Q: The target is pyridoxamine 5'-phosphate oxidase from Actinomycetes, with this sequence: MTIDTAGLEVLGRPECLRLLAAAPIGRIVFSDRALPAVQPVNFALYGTDIVVRTAPESRLARATRDAVVAFEVDDFDVAARTGWSVMVVGIARAVTDPDEIAELAVLPLDPWAPGPKPHLIRIETDIVTGRRIPA

The starting binder is this nanobody: QVQLVESGGGMVQPGGSLRLSCAASGFTLSEYVMSWVRRAPGKGPEWVSTIRGPRGYIDYADSVKGRFTISRDNAKNTLYLQMNSLKPEDTALYYCAKYNDFEDDEPIYWGQGTQVTVSS

Predicted structure:
């Protein structure tokens, strides 16, 4: 167990991915015309990749075509002052191949709004960092 | 070795109920993302419901919300799907799916499936 100078446990990549896999909501961080944007999204892991749905032609969909993004997930217990956070930096791409879309249909990513299936984004987990507040 | 064995399928009239079971071995079911996925005749796979990790976060496809309930019994290492108010469009082969972590070459392990047929 590695502790940083602020007293937080440093999480390795395997544990970070396990925490991501179990979480239903994360935040995608992207650059839109030199301005930072943050958007909460439902997501799932497929293998080691983060998969997200969004509206076609949305700002998020346009900003995630072979672009570097960050993705953040956390879970804190405010009363106990415990919890963890995980951040990913990686390349996001649109999923447009019909065979790949069909493969990802098994993920728990049902659109919250009714209508046509939303645009799929796949994010590589290139750089993964995590911290835990000890109990 | 990882094994998933589905059971509980059968024929039922519209409006009826069935309870599917998935007995898991070779891993601790509550540590993983587990889903029910179905394949209707002539169609591709359709995600139905998921329960995630130790916290047990649950989600459902819109087509089954309010009618189906996913649950697990961690002592028996078994996943369940209670299906109520069944409709002909629920007719499908139902699979239990384990989503693997990054240390596995295969993203999903599947069971053999259990057939559900809803007809008059």
């Amino acid at each position: 167990m590695t502790i940083d100078t602020a007293g937080l446990e440093v999480l390795g990549r395997p544990e970070c991915l396990r925490l991501l896999a179990a979480a239903p909501i994360g935040r995608i961080v992207f650059s839109d015309r030199a301005l930072p944007a943050v958007q909460p999204v439902n997501f799932a892991l497929y293998g080691t990749d983060i998969v997200v749905r969004t509206a076609p032609e949305s700002r998020l969909a346009r900003a995630t075509r072979d672009a570097v993004v960050a993705f953040e997930v956390d879970d804190f217990d405010v009363a106990a002052r415990t919890g963890w956070s995980v951040m990913v930096v990686g390349i996001a791409r649109a999923v447009t191949d019909p065979d790949e879309i069909a493969e990802l249909a098994v993920l728990p990513l049902d659109p919250w709004a009714p209508g046509p299936k939303p645009h799929l984004i796949r994010i590589e987990t290139d750089i993964v960092t995590g911290r835990r507040i000890p109990a | 070795q990882v094994q998933l064995v589905e059971s509980g399928g059968g024929m039922v009239q519209p409006g009826g109920s069935l309870r599917l079971s998935c007995a898991a071995s070779g891993f601790t079911l509550s540590e993983y993302v587990m889903s029910w996925v179905r394949r209707a005749p002539g169609k591709g796979p359709e995600w139905v419901s998921t329960i995630r990790g130790p916290r047990g976060y649950i989600d459902y496809a819109d087509s089954v919300k309010g009618r189906f309930t996913i649950s697990r019994d961690n002592a028996k290492n078994t996943l369940y799907l209670q299906m109520n108010s069944l409709k002909p469009e629920d007719t499908a082969l139902y699979y239990c799916a384990k989503y693997n972590d990054f240390e596995d070459d295969e993203p999903i392990y599947w069971g053999q499936g259990t057939q559900v047929t809803v007809s008059s």

A: All the structures and binding effects discussed here are computed predictions rather than laboratory measurements.

Q: Numbering sequentially along each chain, how would a binder carrying N100G fare relative to the starting design?

A: It is predicted to bind better, and becomes the current lead. Neither the binder's Asn100, in CDR3, nor the glycine replacing it keeps a steady contact with the target. Elsewhere, the binder's Ile108 loses its contact with target Val106. Glycine may let the loop settle more comfortably, but the contacts do not explain the gain.

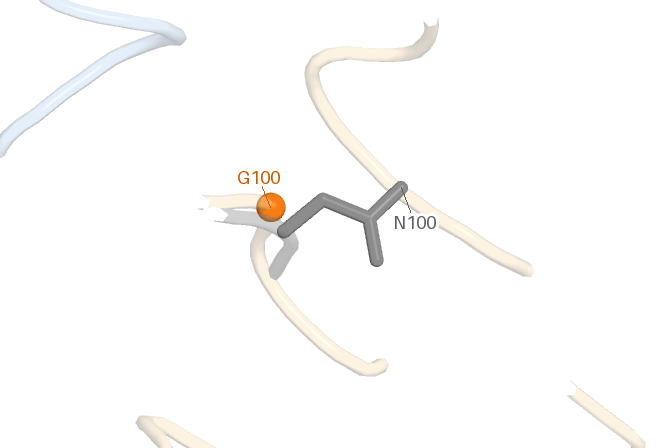
N100G is shown with the old side chain gray and the new orange, while target residues, blue in close-ups, are too distant to appear. Throughout, dashed lines are the polar contacts of just the one model drawn; the text goes by what most predictions agree on, which may be fewer bonds.

Q: Does adding E106K make the current lead a better or a worse binder?

A: A better one, by prediction, so the current lead now carries N100G and E106K. This CDR3 position has no lasting contact with the target as either glutamate or lysine. Reversing its charge might help through longer-range electrostatics, though no direct interaction accounts for the result.

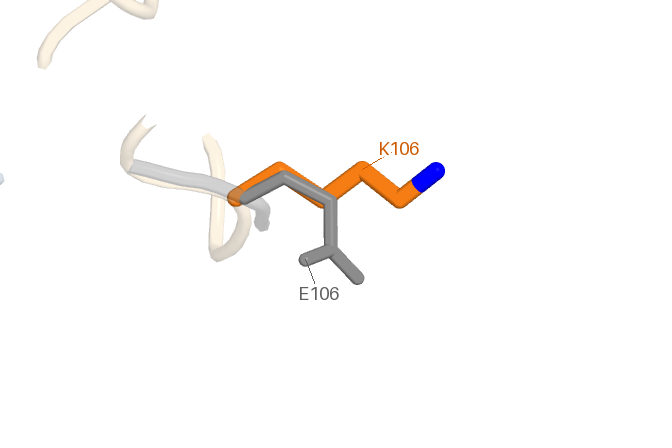
E106K is shown, with no target residue near enough to draw.

Q: Tell me whether Y99R leaves binding better or worse than in the current lead.

A: Far worse, the prediction says. The binder's Tyr99, in CDR3, hydrogen-bonds to the backbone of target Val106 and rests against Leu107 and Pro108 beside it. With arginine, no reliable bound arrangement emerges, so there are no new contacts to describe. A flexible, charged side chain is probably a poor substitute for an aromatic ring on this nonpolar patch.

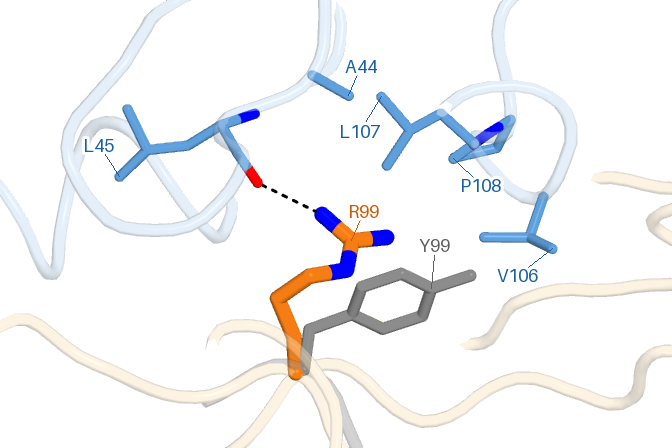
Y99R is shown with target residues Ala44, Leu45, Val106, Leu107 and Pro108.

Q: Were the binder to carry R52L, R55K and F102R together, how would it fare?

A: It is expected to bind far worse than the current lead. In the binder's CDR2, Arg52 lies against target Ala22 and Pro24 and hydrogen-bonds to the target backbone at Ala23, Phe43 and Pro108. The binder's Arg55 forms a salt bridge with target Asp75, and its Phe102, in CDR3, nestles against target Leu17, Arg18, Leu45 and Gly47.

The mutant cannot be placed on the target with confidence. Leucine's side chain cannot donate hydrogen bonds, and arginine brings charge to a largely nonpolar site, but this design cannot assign blame to any one mutation.

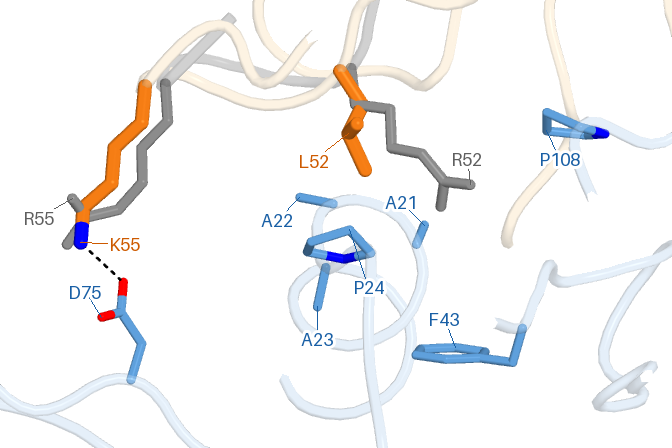
R52L and R55K are shown with target residues including Ala22, Ala23, Pro24, Phe43, Asp75 and Pro108.

Q: Does R52F alone make a better or a worse binder?

A: A far worse one in the prediction, with no dependable binding position. Phenylalanine offers a nonpolar surface, but it has nothing to donate to the target backbone carbonyls that the binder's Arg52 reaches. That suggests packing alone is not enough here.

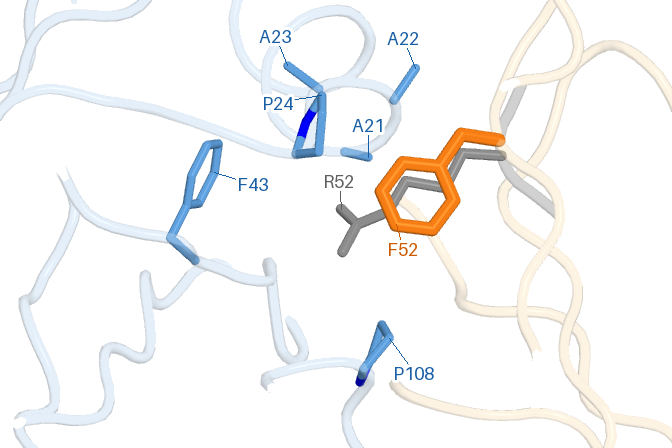
R52F is shown with target Ala21 through Pro24, Phe43 and Pro108.

Q: Tell me whether T50I strengthens or weakens binding.

A: It is predicted to weaken it greatly. The binder's Thr50, in CDR2, sits against target Pro108, and with isoleucine the complex is no longer well defined. Although isoleucine is more hydrophobic, its extra bulk may not fit, or the threonine hydroxyl may help hold the binder's local shape.

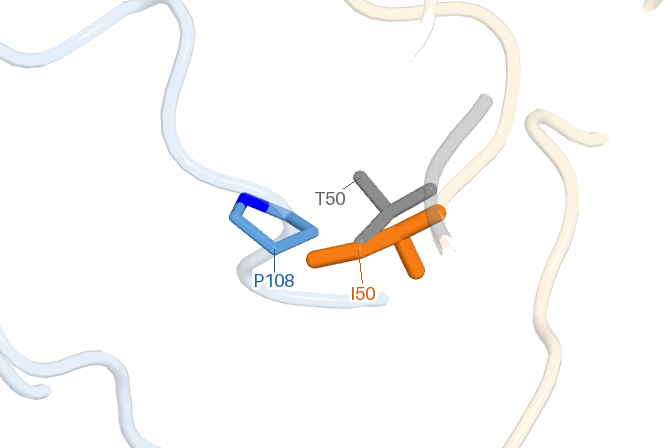
T50I is shown with target Pro108.

Q: How would a design with R52N fare against the current lead?

A: Its computed binding is far worse, and no trustworthy complex forms. Asparagine can donate hydrogen bonds, but it is neutral and much shorter than arginine. It plausibly cannot reach the target backbone that the binder's Arg52 engages.

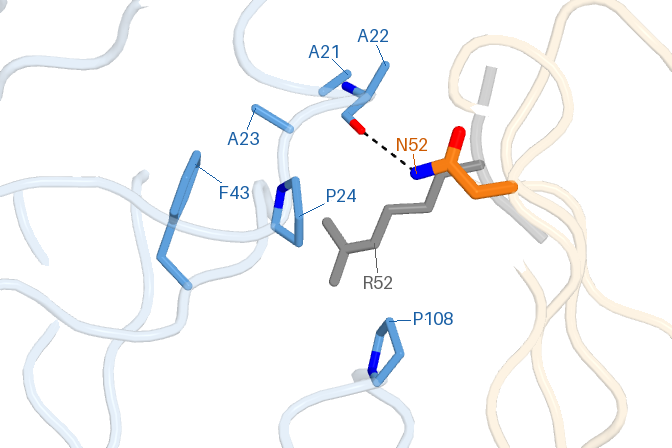
R52N is shown with target Ala21 through Pro24, Phe43 and Pro108.

Q: Is the binder better or worse with D59V?

A: Worse, as modelled. The binder's Asp59, in CDR2, only grazes target Asp110 and Trp112, and valine brushes just as lightly against target Pro108 and Asp110. Removing a negative charge near another might seem helpful, so these faint contacts leave the loss unexplained.

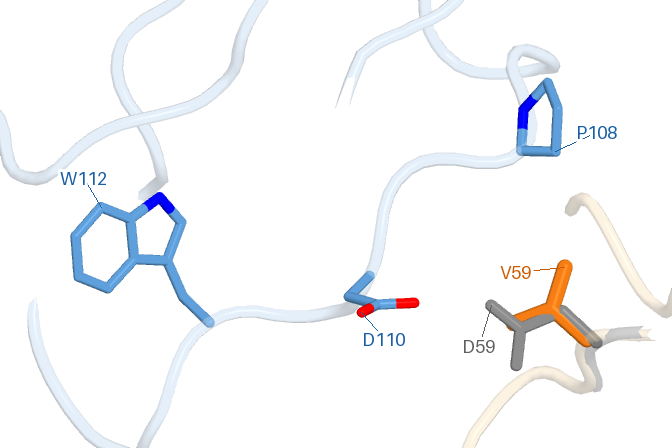
D59V is shown with target Pro108, Asp110 and Trp112.

Q: Tell me where R52I leaves binding relative to the current lead.

A: Far worse, by prediction, with the binder's placement left uncertain. Isoleucine is branched and nonpolar. Any packing it might offer against target Ala22 and Pro24 apparently cannot replace arginine's charge and its hydrogen bonds to the backbone.

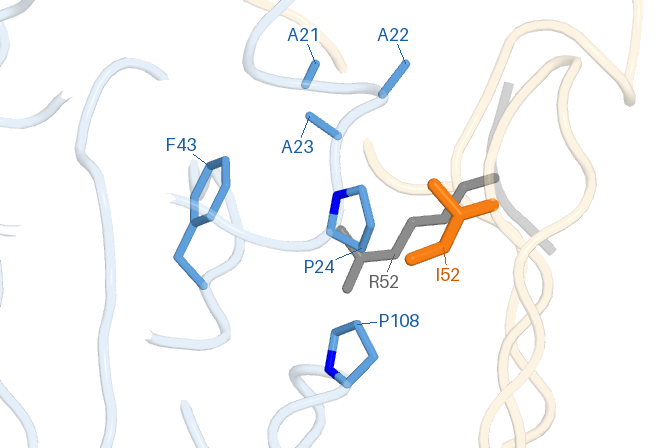
R52I is shown with target Ala21 through Pro24, Phe43 and Pro108.

Q: Were the binder to carry R52W, how would it compare?

A: It is expected to bind far worse, and it finds no convincing fit. Tryptophan is large and has a hydrogen-bond donor, but that donor is fixed in a rigid, neutral ring. It probably cannot thread toward the target backbone as arginine does.

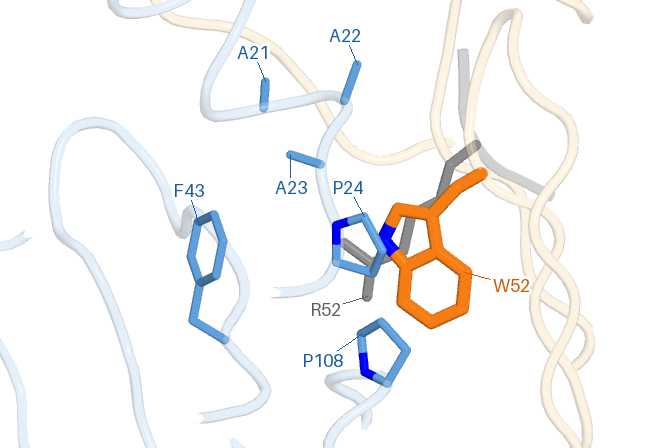
R52W is shown with target Ala21 through Pro24, Phe43 and Pro108.

Q: Does R52K give a better or a worse binder?

A: Neither; predicted binding stays comparable, and the current lead keeps Arg52. Lysine retains the contact with target Ala22 and the hydrogen bond to the target backbone at Ala23, while giving up those to Phe43 and Pro108 and the packing against target Pro24. Set beside the other substitutions, this suggests that a long, flexible, positively charged donor matters more than arginine's full set of contacts.

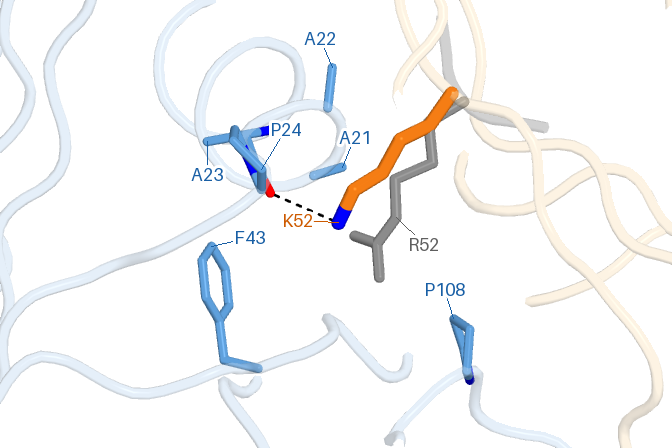
R52K is shown with target Ala21 through Pro24, Phe43 and Pro108.

Q: Tell me whether R52I, Y57K and P107F together leave binding better or worse.

A: Far worse in the prediction, with no reliable complex. Besides removing the binder's Arg52, this design replaces its Tyr57, which leans from CDR2 onto target Pro24, and its Pro107, which meets target Tyr46 from CDR3. R52I alone already causes a large predicted loss, so the effects of the other two mutations remain unknown.

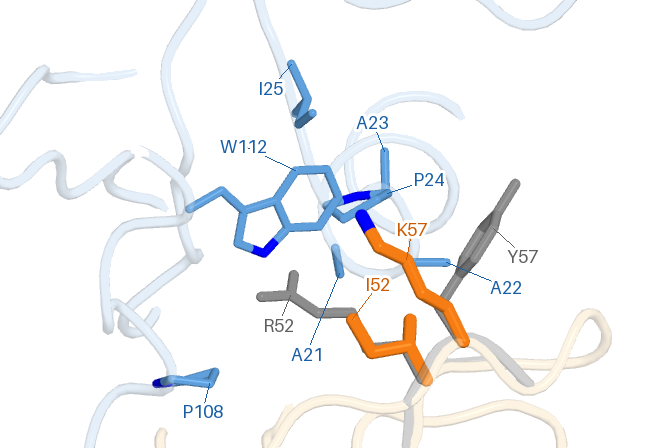
R52I and Y57K are shown laid onto the earlier design's pose, with target Ala21 through Ile25, Pro108 and Trp112.

Q: How would a binder carrying T50R fare against the current lead?

A: It is predicted to bind far worse, with no dependable complex. Arginine puts a long, charged side chain where the binder's Thr50 meets target Pro108. Together with T50I, this suggests there is little room for anything larger than threonine.

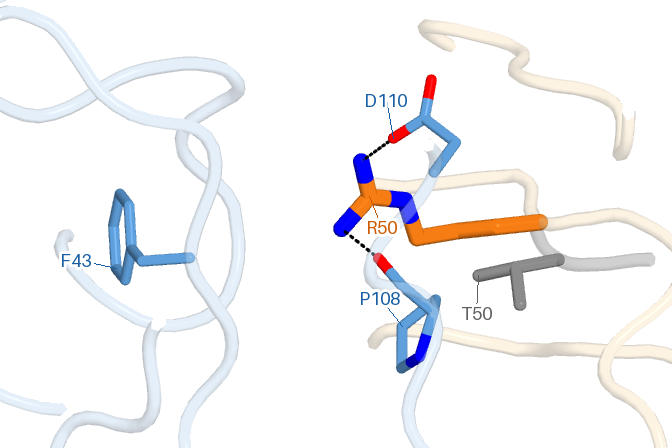
T50R is shown with target Phe43, Pro108 and Asp110.

Q: Does the combination of R52I, D59Y and F102N make a better or a worse binder?

A: Its modelled binding is far worse than the current lead's, and its position on the target is unresolved. Tyrosine adds bulk where the binder's Asp59 skims target Asp110 and Trp112, and asparagine removes the ring that the binder's Phe102 sets against target Leu17 and Leu45. Either could matter, but R52I could account for the loss by itself.

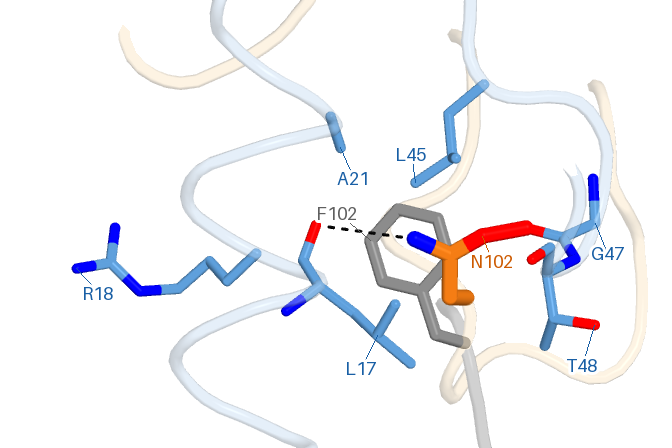
F102N is shown with target Leu17, Arg18, Ala21, Leu45, Gly47 and Thr48.

Q: Tell me whether F102Y, D104T and D105G together leave binding better or worse.

A: Far better, by prediction, and this design becomes the current lead. All three mutations lie in CDR3. The binder's Tyr102 keeps phenylalanine's contacts with target Leu17, Arg18 and Leu45, leaves target Gly47, and gains target Pro14 and Ala21. Binder position 104 has no steady contact before or after, while the binder's Gly105 lightly touches target Gly47 and Thr48, where aspartate makes no lasting contact.

Broader packing along the target helix, less negative charge and a more flexible loop could each contribute. Because the mutations arrive together, none can take the credit alone.

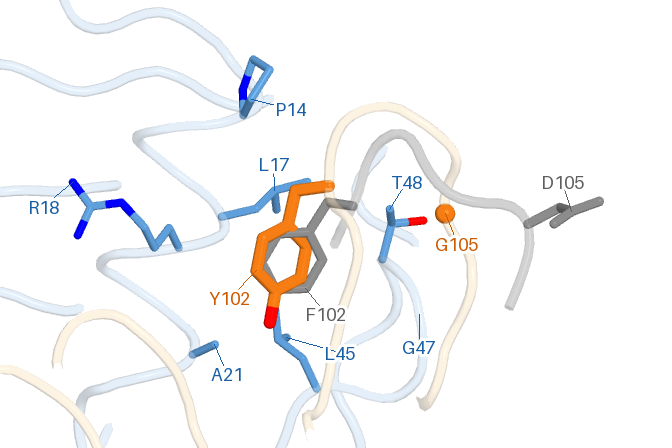
F102Y and D105G are shown with target Pro14, Leu17, Arg18, Ala21, Leu45, Gly47 and Thr48.

Q: Which design is best overall?

A: The one carrying N100G, F102Y, D104T, D105G and E106K. It is predicted to bind far better than the starting design, with a confidently modelled interface. Its sequence is: QVQLVESGGGMVQPGGSLRLSCAASGFTLSEYVMSWVRRAPGKGPEWVSTIRGPRGYIDYADSVKGRFTISRDNAKNTLYLQMNSLKPEDTALYYCAKYGDYETGKPIYWGQGTQVTVSS

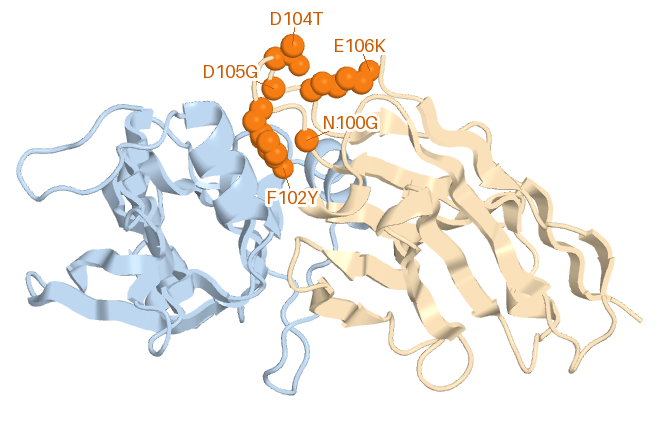
The whole final complex is shown with the target pale blue, the binder pale orange and the side chains that differ from the start as orange spheres.

Q: What does this target want from a binder?

A: The predictions favor a long, positive donor at binder position 52, arginine or lysine, reaching the target backbone around Ala23. They also favor a compact Thr50 and an aromatic Tyr99 in the binder, facing the target's nonpolar stretch from Val106 to Pro108, which the binder's framework Pro45, Trp47 and Trp110 help cover. The best design sets its Tyr102 against the target helix around Leu17, has a less acidic, more glycine-rich CDR3, and forms salt bridges from its Arg55 and Lys65 to target Asp75 and Asp110, respectively.

The predictions argue against short, nonpolar or aromatic side chains at binder position 52, larger ones at 50, arginine at 99 and valine at 59.